# Side-chain swaps in a minibinder for a DUF3168 domain-containing protein

The target, a DUF3168 domain-containing protein from the Terrabacteria group: MYLEKLRNTLLSVVPKVFYATNEYDNEDNAEPPFIVFQEISKRASVFAEDKPVFYMSTIQITLVTKKKDPALETKLKTTLLKNGYTPQNLSEFRNEDGSINKIYEVRLEEI

The starting binder: SRRRGQLQSVLRYAEGVLRGDITQEQLRQLIGGVRAVIAFHPELINLQRAIRDIEGELYREGRVSPEALRRLAAEIAPDVERLKARVEELRNQ

Here is the predicted structure of the unmutated complex.
């Protein structure tokens, strides 16, 4: 599966990594820190003779921490860069319990 | 639970959009909150699309116009009703 390298990359940052659609209930009960990732779109990105050759997938990656944790955010970003990903910082959202969602997006090509 | 708390926060901010009573910072919180929940609530896809359009305007213009906020309110109203129902379901679990 094309996401296996990404999952393994994320596991090197934190021990708990969930793919959101498949692991929803486990994520809700998990103690931070953890990472959730999911494909949020897929579209054709390269055409040859008016037919698609490559597809672009957008993967959202959410790092959840008990409180603002800049060191872990840096570790995630650096680890993704080392493994050939280009993370875009999208947003940050504070949950009611004080925990922080730091949200990134990566784009992947696949055939 | 974390899921219910996230949805409640998103609902409060989304209701602010409907009332026309939302700050730019609260709008940023709505954008982040929708992203935080969308992995688990794909039924809110129209809400996500609407906030991505608004985020684009915020990035390009530094602010979101009153007209853009009114369009957002009209676009998200059905999703706000679904969100209210979902929050109530989670309260009963």
């Amino acid at each position: 599966m094309y996401l296996e390298k990404l999952r393994n990359t994320l596991l090197s940052v934190v021990p708990k990594v969930f793919y959101a659609t498949n692991e929803y209930d486990n994520e809700d009960n998990a103690e931070p820190p953890f990472i959730v990732f999911q494909e949020i779109s897929k579209r054709a990105s390269v055409f040859a003779e008016d037919k698609p050759v490559f597809y672009m997938s957008t993967i959202q990656i959410t790092l959840v921490t008990k409180k603002k944790d800049p060191a872990l955010e840096t570790k995630l970003k650096t680890t993704l860069l080392k493994n050939g990903y280009t993370p875009q910082n999208l947003s940050e959202f504070r949950n009611e319990d004080g925990s922080i969602n730091k949200i990134y997006e990566v784009r992947l090509e696949e055939i | 639970s974390r899921r219910r708390g996230q949805l409640q926060s998103v609902l409060r901010y989304a209701e602010g959009v409907l009332r026309g009573d939302i700050t730019q910072e609260q709008l940023r919180q709505l954008i982040g909150g929708v992203r935080a929940v969308i992995a688990f609530h794909p039924e809110l896809i129209n809400l996500q699309r609407a906030i991505r359009d608004i985020e684009g305007e915020l990035y390009r213009e530094g602010r979101v116009s009153p007209e853009a906020l009114r369009r957002l309110a009209a676009e998200i109203a059905p999703d706000v009703e679904r969100l209210k129902a979902r929050v109530e379901e989670l309260r009963n679990q």

All structures here are predictions, and every effect on binding is judged by computationally scoring the interface, not by measurement.

## Arg3 to Leu, Arg12 to Leu, Gln29 to Lys

The starting binder is our first reference, the design to beat. Its Arg3 rests on target Tyr24 and forms salt bridges with Asp25 and Asp28. Binder Arg12 pairs with target Glu96, while Gln29 only grazes the target.

This mutant is a poorer predicted binder. It has no reliable pose, so contacts cannot explain the result.

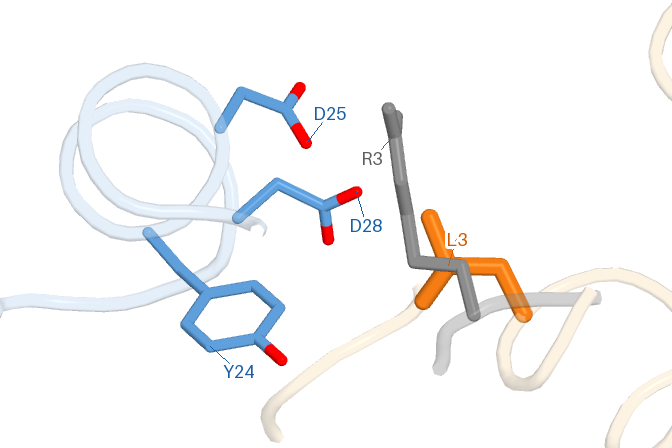
Arg3 to Leu near target Tyr24, Asp25 and Asp28, with the old side chain gray, the new one orange and target residues blue. Only one of the repeated predictions is pictured each time, with dashes for its possible hydrogen bonds; the discussion ignores those that don't recur across predictions.

## Gly32 to Tyr, Gln48 to Leu

Binder Gly32, in helix 2, lies near target Ser91, Phe93 and Ile103. Gln48, in helix 3, brushes target Ile40 and Gln60.

The swaps are predicted to diminish binding. Placement is uncertain, but a tyrosine may not fit where glycine faces the target's strands.

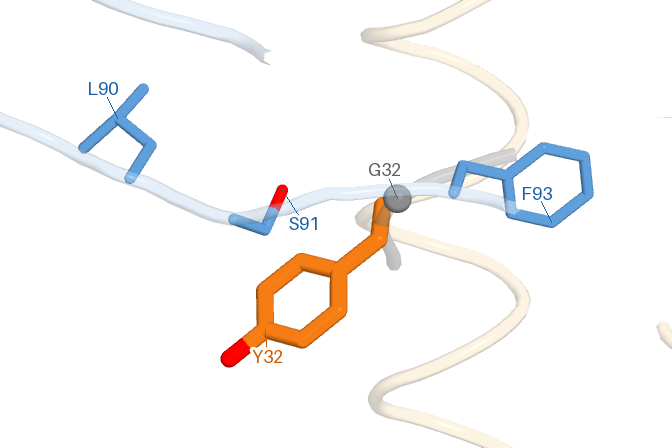
Gly32 to Tyr beside target Leu90, Ser91 and Phe93.

## Arg3 to Ile, Gln6 to Leu, Ile38 to Leu

In helix 1, binder Arg3 holds its salt bridges and Gln6 hydrogen-bonds to target Asn95. Ile38, in helix 2, skims target Gln38 and Gln60.

This combination is predicted to boost binding and becomes the reference. Ile3 gives up the salt bridges but stays against target Asp28, Leu6 meets target Phe93, and the Leu38 backbone hydrogen-bonds to target Gln38. Covering an aromatic ring with leucine plausibly helps, though no swap is tested alone.

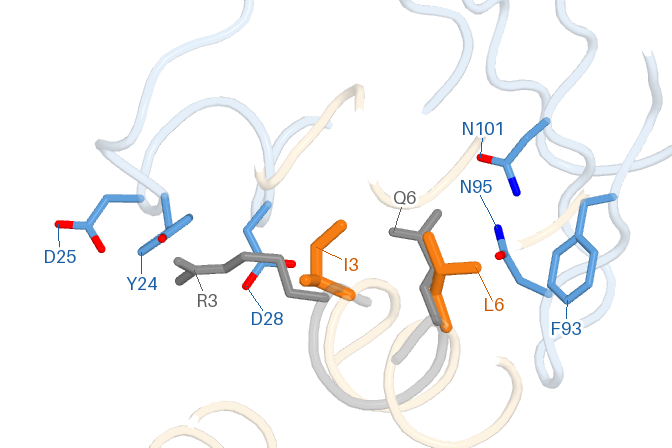
Arg3 to Ile and Gln6 to Leu among target Tyr24, Asp25, Asp28, Phe93 and Asn95.

## Leu6 to Phe, Gly33 to Pro, Glu43 to Tyr

Binder Leu6 lies against target Phe93, which Gly33 grazes. Glu43, in a loop, just reaches target Asn22.

The mutant is far inferior by the score and cannot be placed reliably. Proline lacks the backbone NH that a helix needs, so Pro33 may distort helix 2.

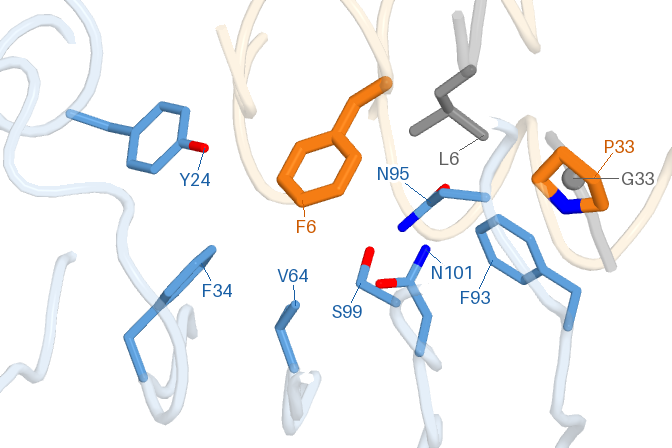
Leu6 to Phe and Gly33 to Pro near target Phe34, Phe93, Asn95 and Asn101.

## Leu38 to Lys, His41 to Phe

Binder Leu38 bonds through its backbone to target Gln38. His41, in the loop after helix 2, has no stable partner.

We expect a much weaker binder here. With no dependable pose, the cause remains open.

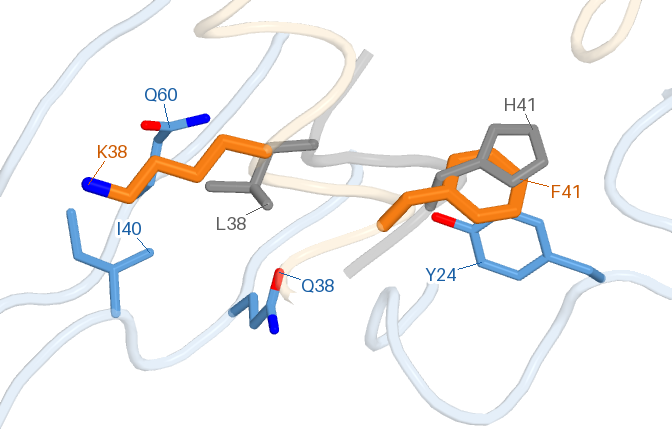
Leu38 to Lys and His41 to Phe with target Tyr24, Gln38, Ile40 and Gln60.

## His41 to Tyr, Glu43 to Pro

Both swaps fall in that binder loop, where His41 is unengaged and Glu43 brushes target Asn22.

The pair gives a better predicted binder, and both swaps are kept. Tyr41 leans on target Tyr24, and binder Arg35 gains a hydrogen bond to target Ser91. Pro43 makes no lasting contact but may stiffen the loop.

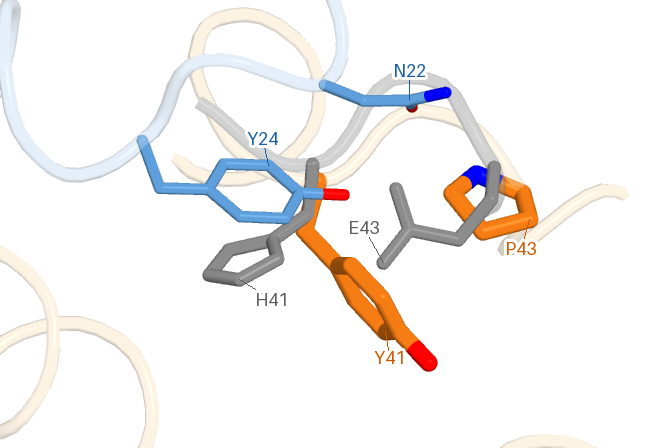
Glu43 to Pro and His41 to Tyr near target Asn22 and Tyr24.

## Arg12 to Glu, Ala14 to Leu

In helix 1, binder Arg12 forms its salt bridge with target Glu96, and Ala14 has no regular target contact.

The mutant is superior by the score and replaces the reference. Neither new side chain engages the target, so the salt bridge appears dispensable. Binder Val10 now reaches target Phe93 as Ser9 leaves it, and Gln48 bonds to the backbone of target Ile40. The benefit may come indirectly, from how the helices settle.

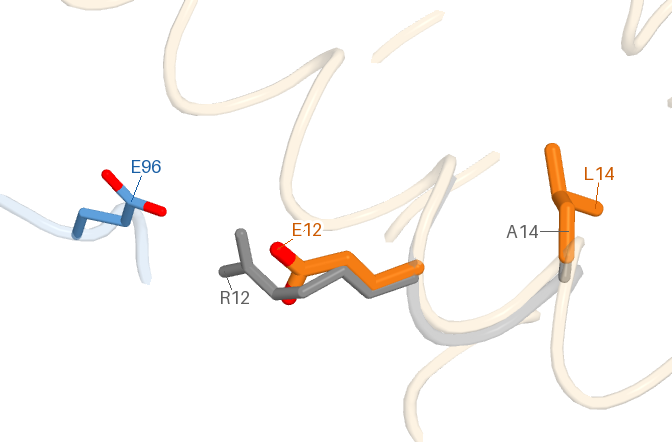
Arg12 to Glu and Ala14 to Leu, shown with target Glu96.

## Ile3 to Arg, Gly32 to Ala

Binder Ile3 sits against target Asp28, while Gly32 skims the target strand around Phe93.

These swaps are predicted to diminish binding sharply. Arg3 turns to target Tyr24 and Ala32 presses on target Phe93. The binder loses Val10's contact with that ring and its hydrogen bonds from Arg35 to target Ser91 and Ala39 to target Gln38. Even a methyl group at 32 may lift helix 2, though Arg3 could also be responsible.

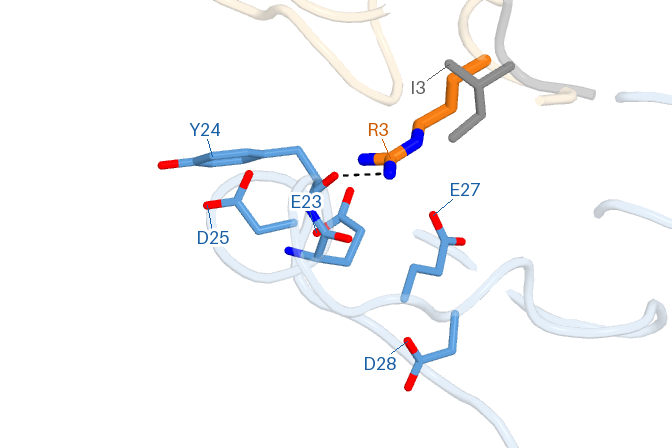
Ile3 to Arg among target Glu23, Tyr24, Asp25, Glu27 and Asp28.

## Leu90 to Val, Gln93 to Met

Near the binder's C-terminus, Leu90 grazes target Asp28 and Gln93 has no settled contact.

The result is a poorer predicted binder. Both new side chains touch target Tyr24, so the added contacts do not explain the decline.

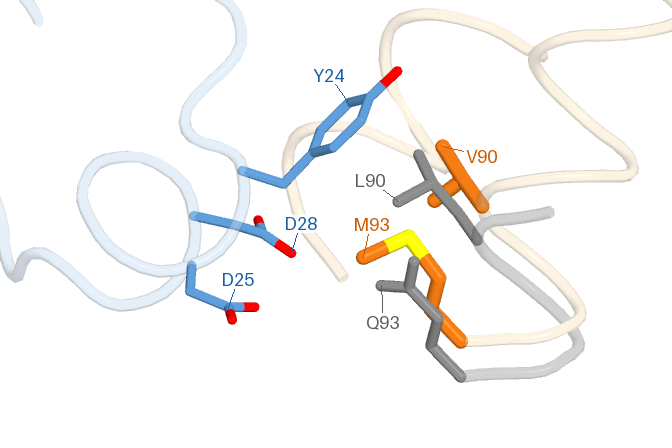
Binder swaps Leu90 to Val and Gln93 to Met near target Tyr24, Asp25 and Asp28.

## Tyr41 to His, Glu55 to Asp

In the current reference, binder Tyr41 no longer contacts the target consistently. Glu55, in helix 3, brushes target Leu90.

This mutant is expected to be a stronger binder and is carried forward. The restored His41 bonds through its backbone to target Tyr24, while Asp55 stays clear. Binder Pro42 also meets Tyr24, and Ser9 returns to target Phe93. A better-seated loop may account for the gain.

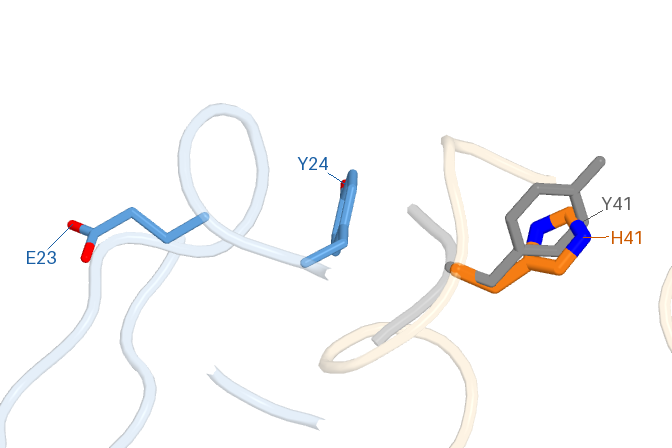
Tyr41 to His beside target Glu23 and Tyr24.

## Arg2 to Lys, His41 to Leu

Binder Arg2 hydrogen-bonds to the backbone of target Glu27 and Ala30 and lies against Pro32, Phe34 and Asn95. Binder His41 holds target Tyr24.

The score marks this mutant as far inferior. Lys2 keeps the bond to target Ala30 but shifts to Asp28, and the Leu41 backbone switches to target Gln38. Binder Ser9, Val10 and Tyr13 all leave target Phe93, suggesting that helix 1 has slipped.

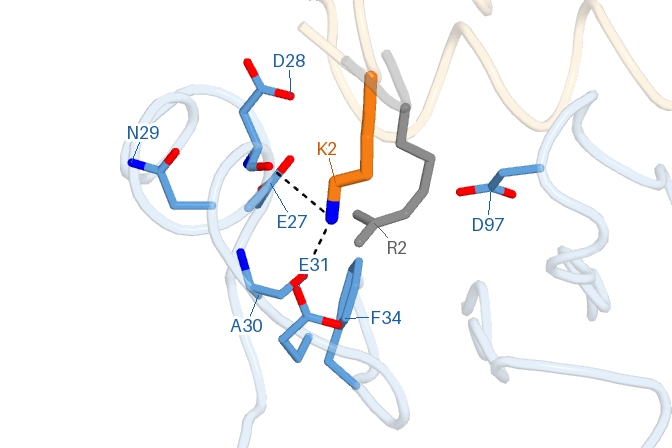
Arg2 to Lys among target Glu27, Asp28, Ala30 and Phe34.

## Arg2 to Lys, Phe40 to Arg

Binder Arg2 has the contacts just described. Phe40, at the end of helix 2, covers target Glu27, Phe34 and Val36.

Predicted binding is greatly diminished. Arg40 gains a salt bridge with target Glu27 and a hydrogen bond to Asn101, but abandons the hydrophobic Phe34 and Val36. Lys2 again misses target Pro32, Phe34 and Asn95. Arginine's flat guanidinium group probably suits that spot better than lysine's small amine, although Lys2 is never tested alone.

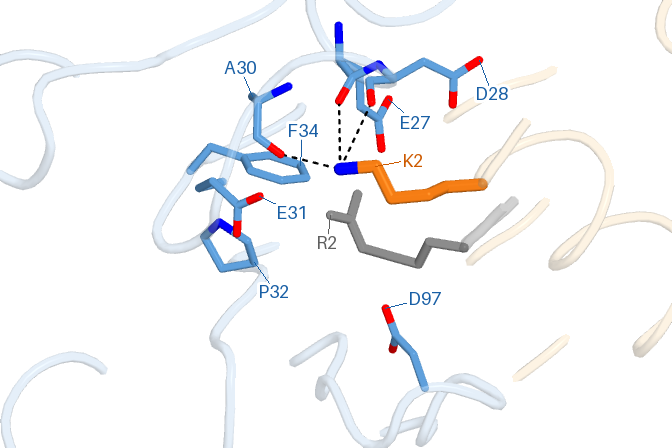
Arg2 to Lys with target Glu27, Asp28, Ala30, Pro32 and Phe34.

## Gly33 to Asp, Arg52 to Glu

Binder Gly33 grazes target Phe93, and Arg52, in helix 3, has no persistent partner.

The mutant is a far poorer predicted binder, with no trustworthy pose. Asp33 may put a charge against the aromatic ring, and Glu52 may repel target Glu105, with which Arg52 paired in an earlier reference.

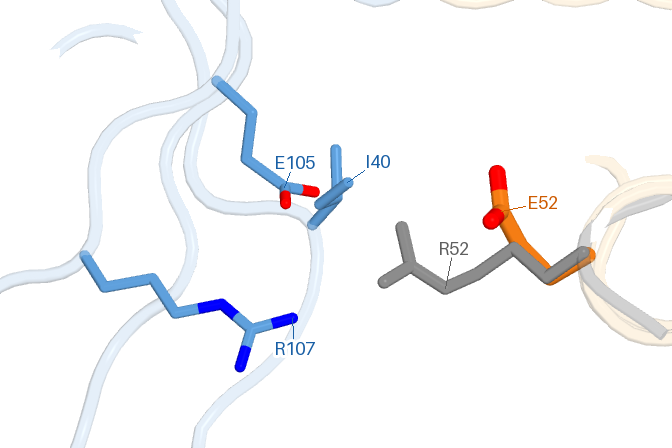
Arg52 to Glu near target Ile40, Glu105 and Arg107, with the mutant laid onto the reference pose.

## Ala39 to Trp, Arg52 to Ala

Binder Ala39 nestles against target Val36 and Thr62, its backbone bonded to Gln38. Binder Arg52 remains unengaged.

A much weaker binder is expected. Trp39 touches target Ala20 and Val36 but loses Thr62 and Gln38, and Ala52 finds no partner. Binder Leu38 also releases target Gln38, and Phe40 leaves target Phe34. The large indole likely props helix 2 away from the strands.

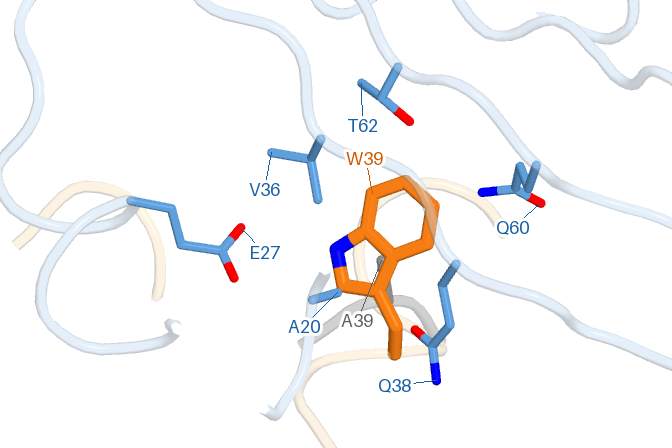
Ala39 to Trp among target Ala20, Val36, Gln38 and Thr62, with the reference binder laid onto the new pose.

## Ile3 to Arg, Ala36 to Ser

Binder Ile3 contacts target Asp28, and Ala36, in helix 2, contacts target Asn101.

By the score, this pair is markedly inferior. Ser36 hydrogen-bonds to target Asn101, but Arg3 hardly reaches the target, and binder Ser9 and Val10 come off target Phe93. Both returns to Arg3 accompany a loosened helix 1, hinting that isoleucine now suits this position better.

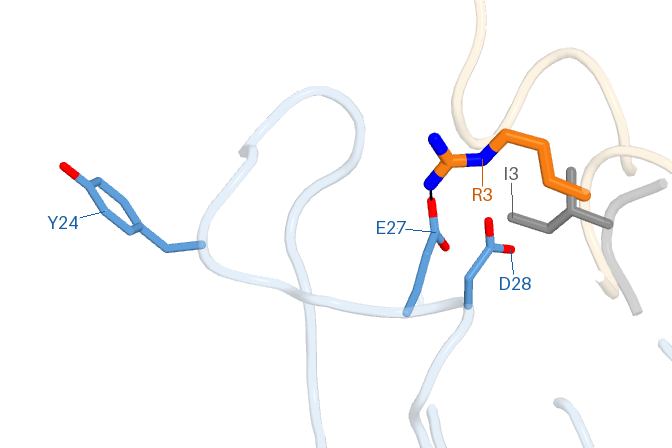
Ile3 to Arg near target Tyr24, Glu27 and Asp28.

## Gly5 to Thr, Ala36 to Leu

Binder Gly5 skims target Glu96, while Ala36 rests on target Asn101.

The swaps are predicted to diminish binding substantially. Thr5 remains marginal, and Leu36 spreads over target Thr62, Phe93, Asn101 and Ile103. However, binder Arg2 loses target Glu27 and Asn95, and Ile3 moves from target Asp28 to Asp25. Added bulk may displace these established contacts.

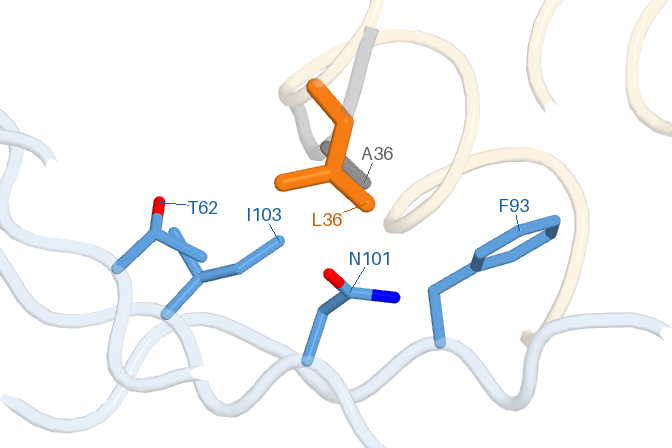
Ala36 to Leu among target Thr62, Phe93, Asn101 and Ile103.

## Tyr13 to Arg, Leu38 to Ala, Pro43 to Trp

Binder Tyr13 lies against target Phe93, the Leu38 backbone bonds to target Gln38, and Pro43 is free of the target.

This is a much poorer predicted binder, and its pose shifts. Arg13 and Trp43 find no partner, Ala38 only grazes target Gln38, and binder Arg2 loses target Glu27 and Phe34. Giving up both the aromatic contact and the hydrogen bond probably contributes.

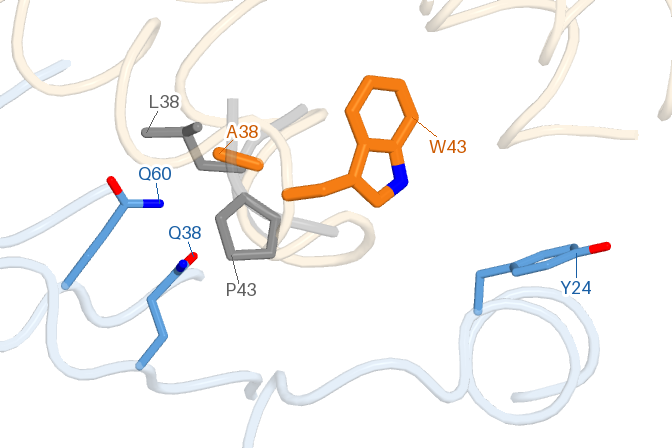
Leu38 to Ala and Pro43 to Trp with target Tyr24, Gln38 and Gln60.

## Ile3 to Asn, Gly32 to Phe, Phe40 to Asn

Binder Ile3 touches target Asp28, Gly32 lies near target Phe93, and Phe40 covers target Glu27, Phe34 and Val36.

The mutant is expected to be a far weaker binder, and no reliable pose emerges. Crowding at 32 and lost hydrophobic cover at 40 are both plausible causes.

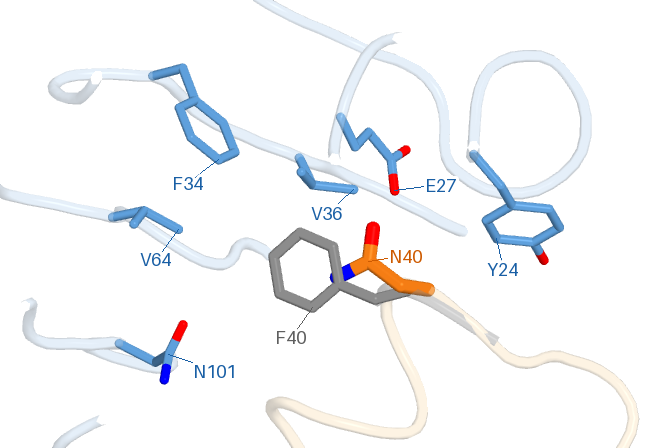
Phe40 to Asn near target Glu27, Phe34 and Val36, with the mutant laid onto the reference pose.

## What this target wants from a binder

The best design is the reference produced by Tyr41 to His and Glu55 to Asp. It is far superior to the start by the score, and its interface is predicted with confidence. It retains Ile3, Leu6, Glu12, Leu14, Leu38, Pro43 and Asp55, with position 41 back at histidine.

Its sequence: SRIRGLLQSVLEYLEGVLRGDITQEQLRQLIGGVRAVLAFHPPLINLQRAIRDIDGELYREGRVSPEALRRLAAEIAPDVERLKARVEELRNQ

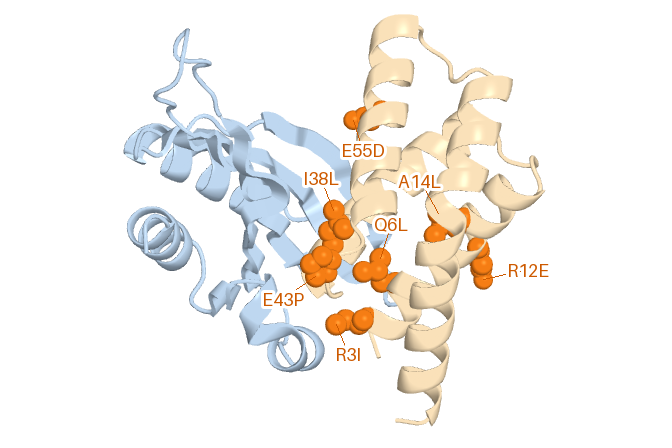
The final complex, with the target pale blue, the binder pale orange and side chains that differ from the start as orange spheres.

Since the swaps always come in groups, preferences at single positions are inferences. On binder helix 1, the predictions favor arginine at 2, gripping the backbone of target Glu27 and Ala30, and isoleucine at 3 against target Asp28. They also favor uncharged side chains around target Phe93, supplied by binder Leu6, Ser9, Val10 and Tyr13.

On helix 2, they favor a close fit, with glycine at 32 and 33 and alanine at 36 and 39. Binder Arg35 lies across target Leu90 and Ile103 and hydrogen-bonds to Ser91 and Gln60. The backbones of binder Leu38 and Ala39 hold target Gln38, and Phe40 provides hydrophobic cover for target Phe34 and Val36. Beyond the helix, binder His41 and Pro42 meet target Tyr24, and Gln48 bonds to the backbone of target Ile40.

The predictions disfavor enlarging the small residues of helix 2, lysine at 2, polar side chains at 40, and new contacts gained by pulling helix 1 off target Phe93.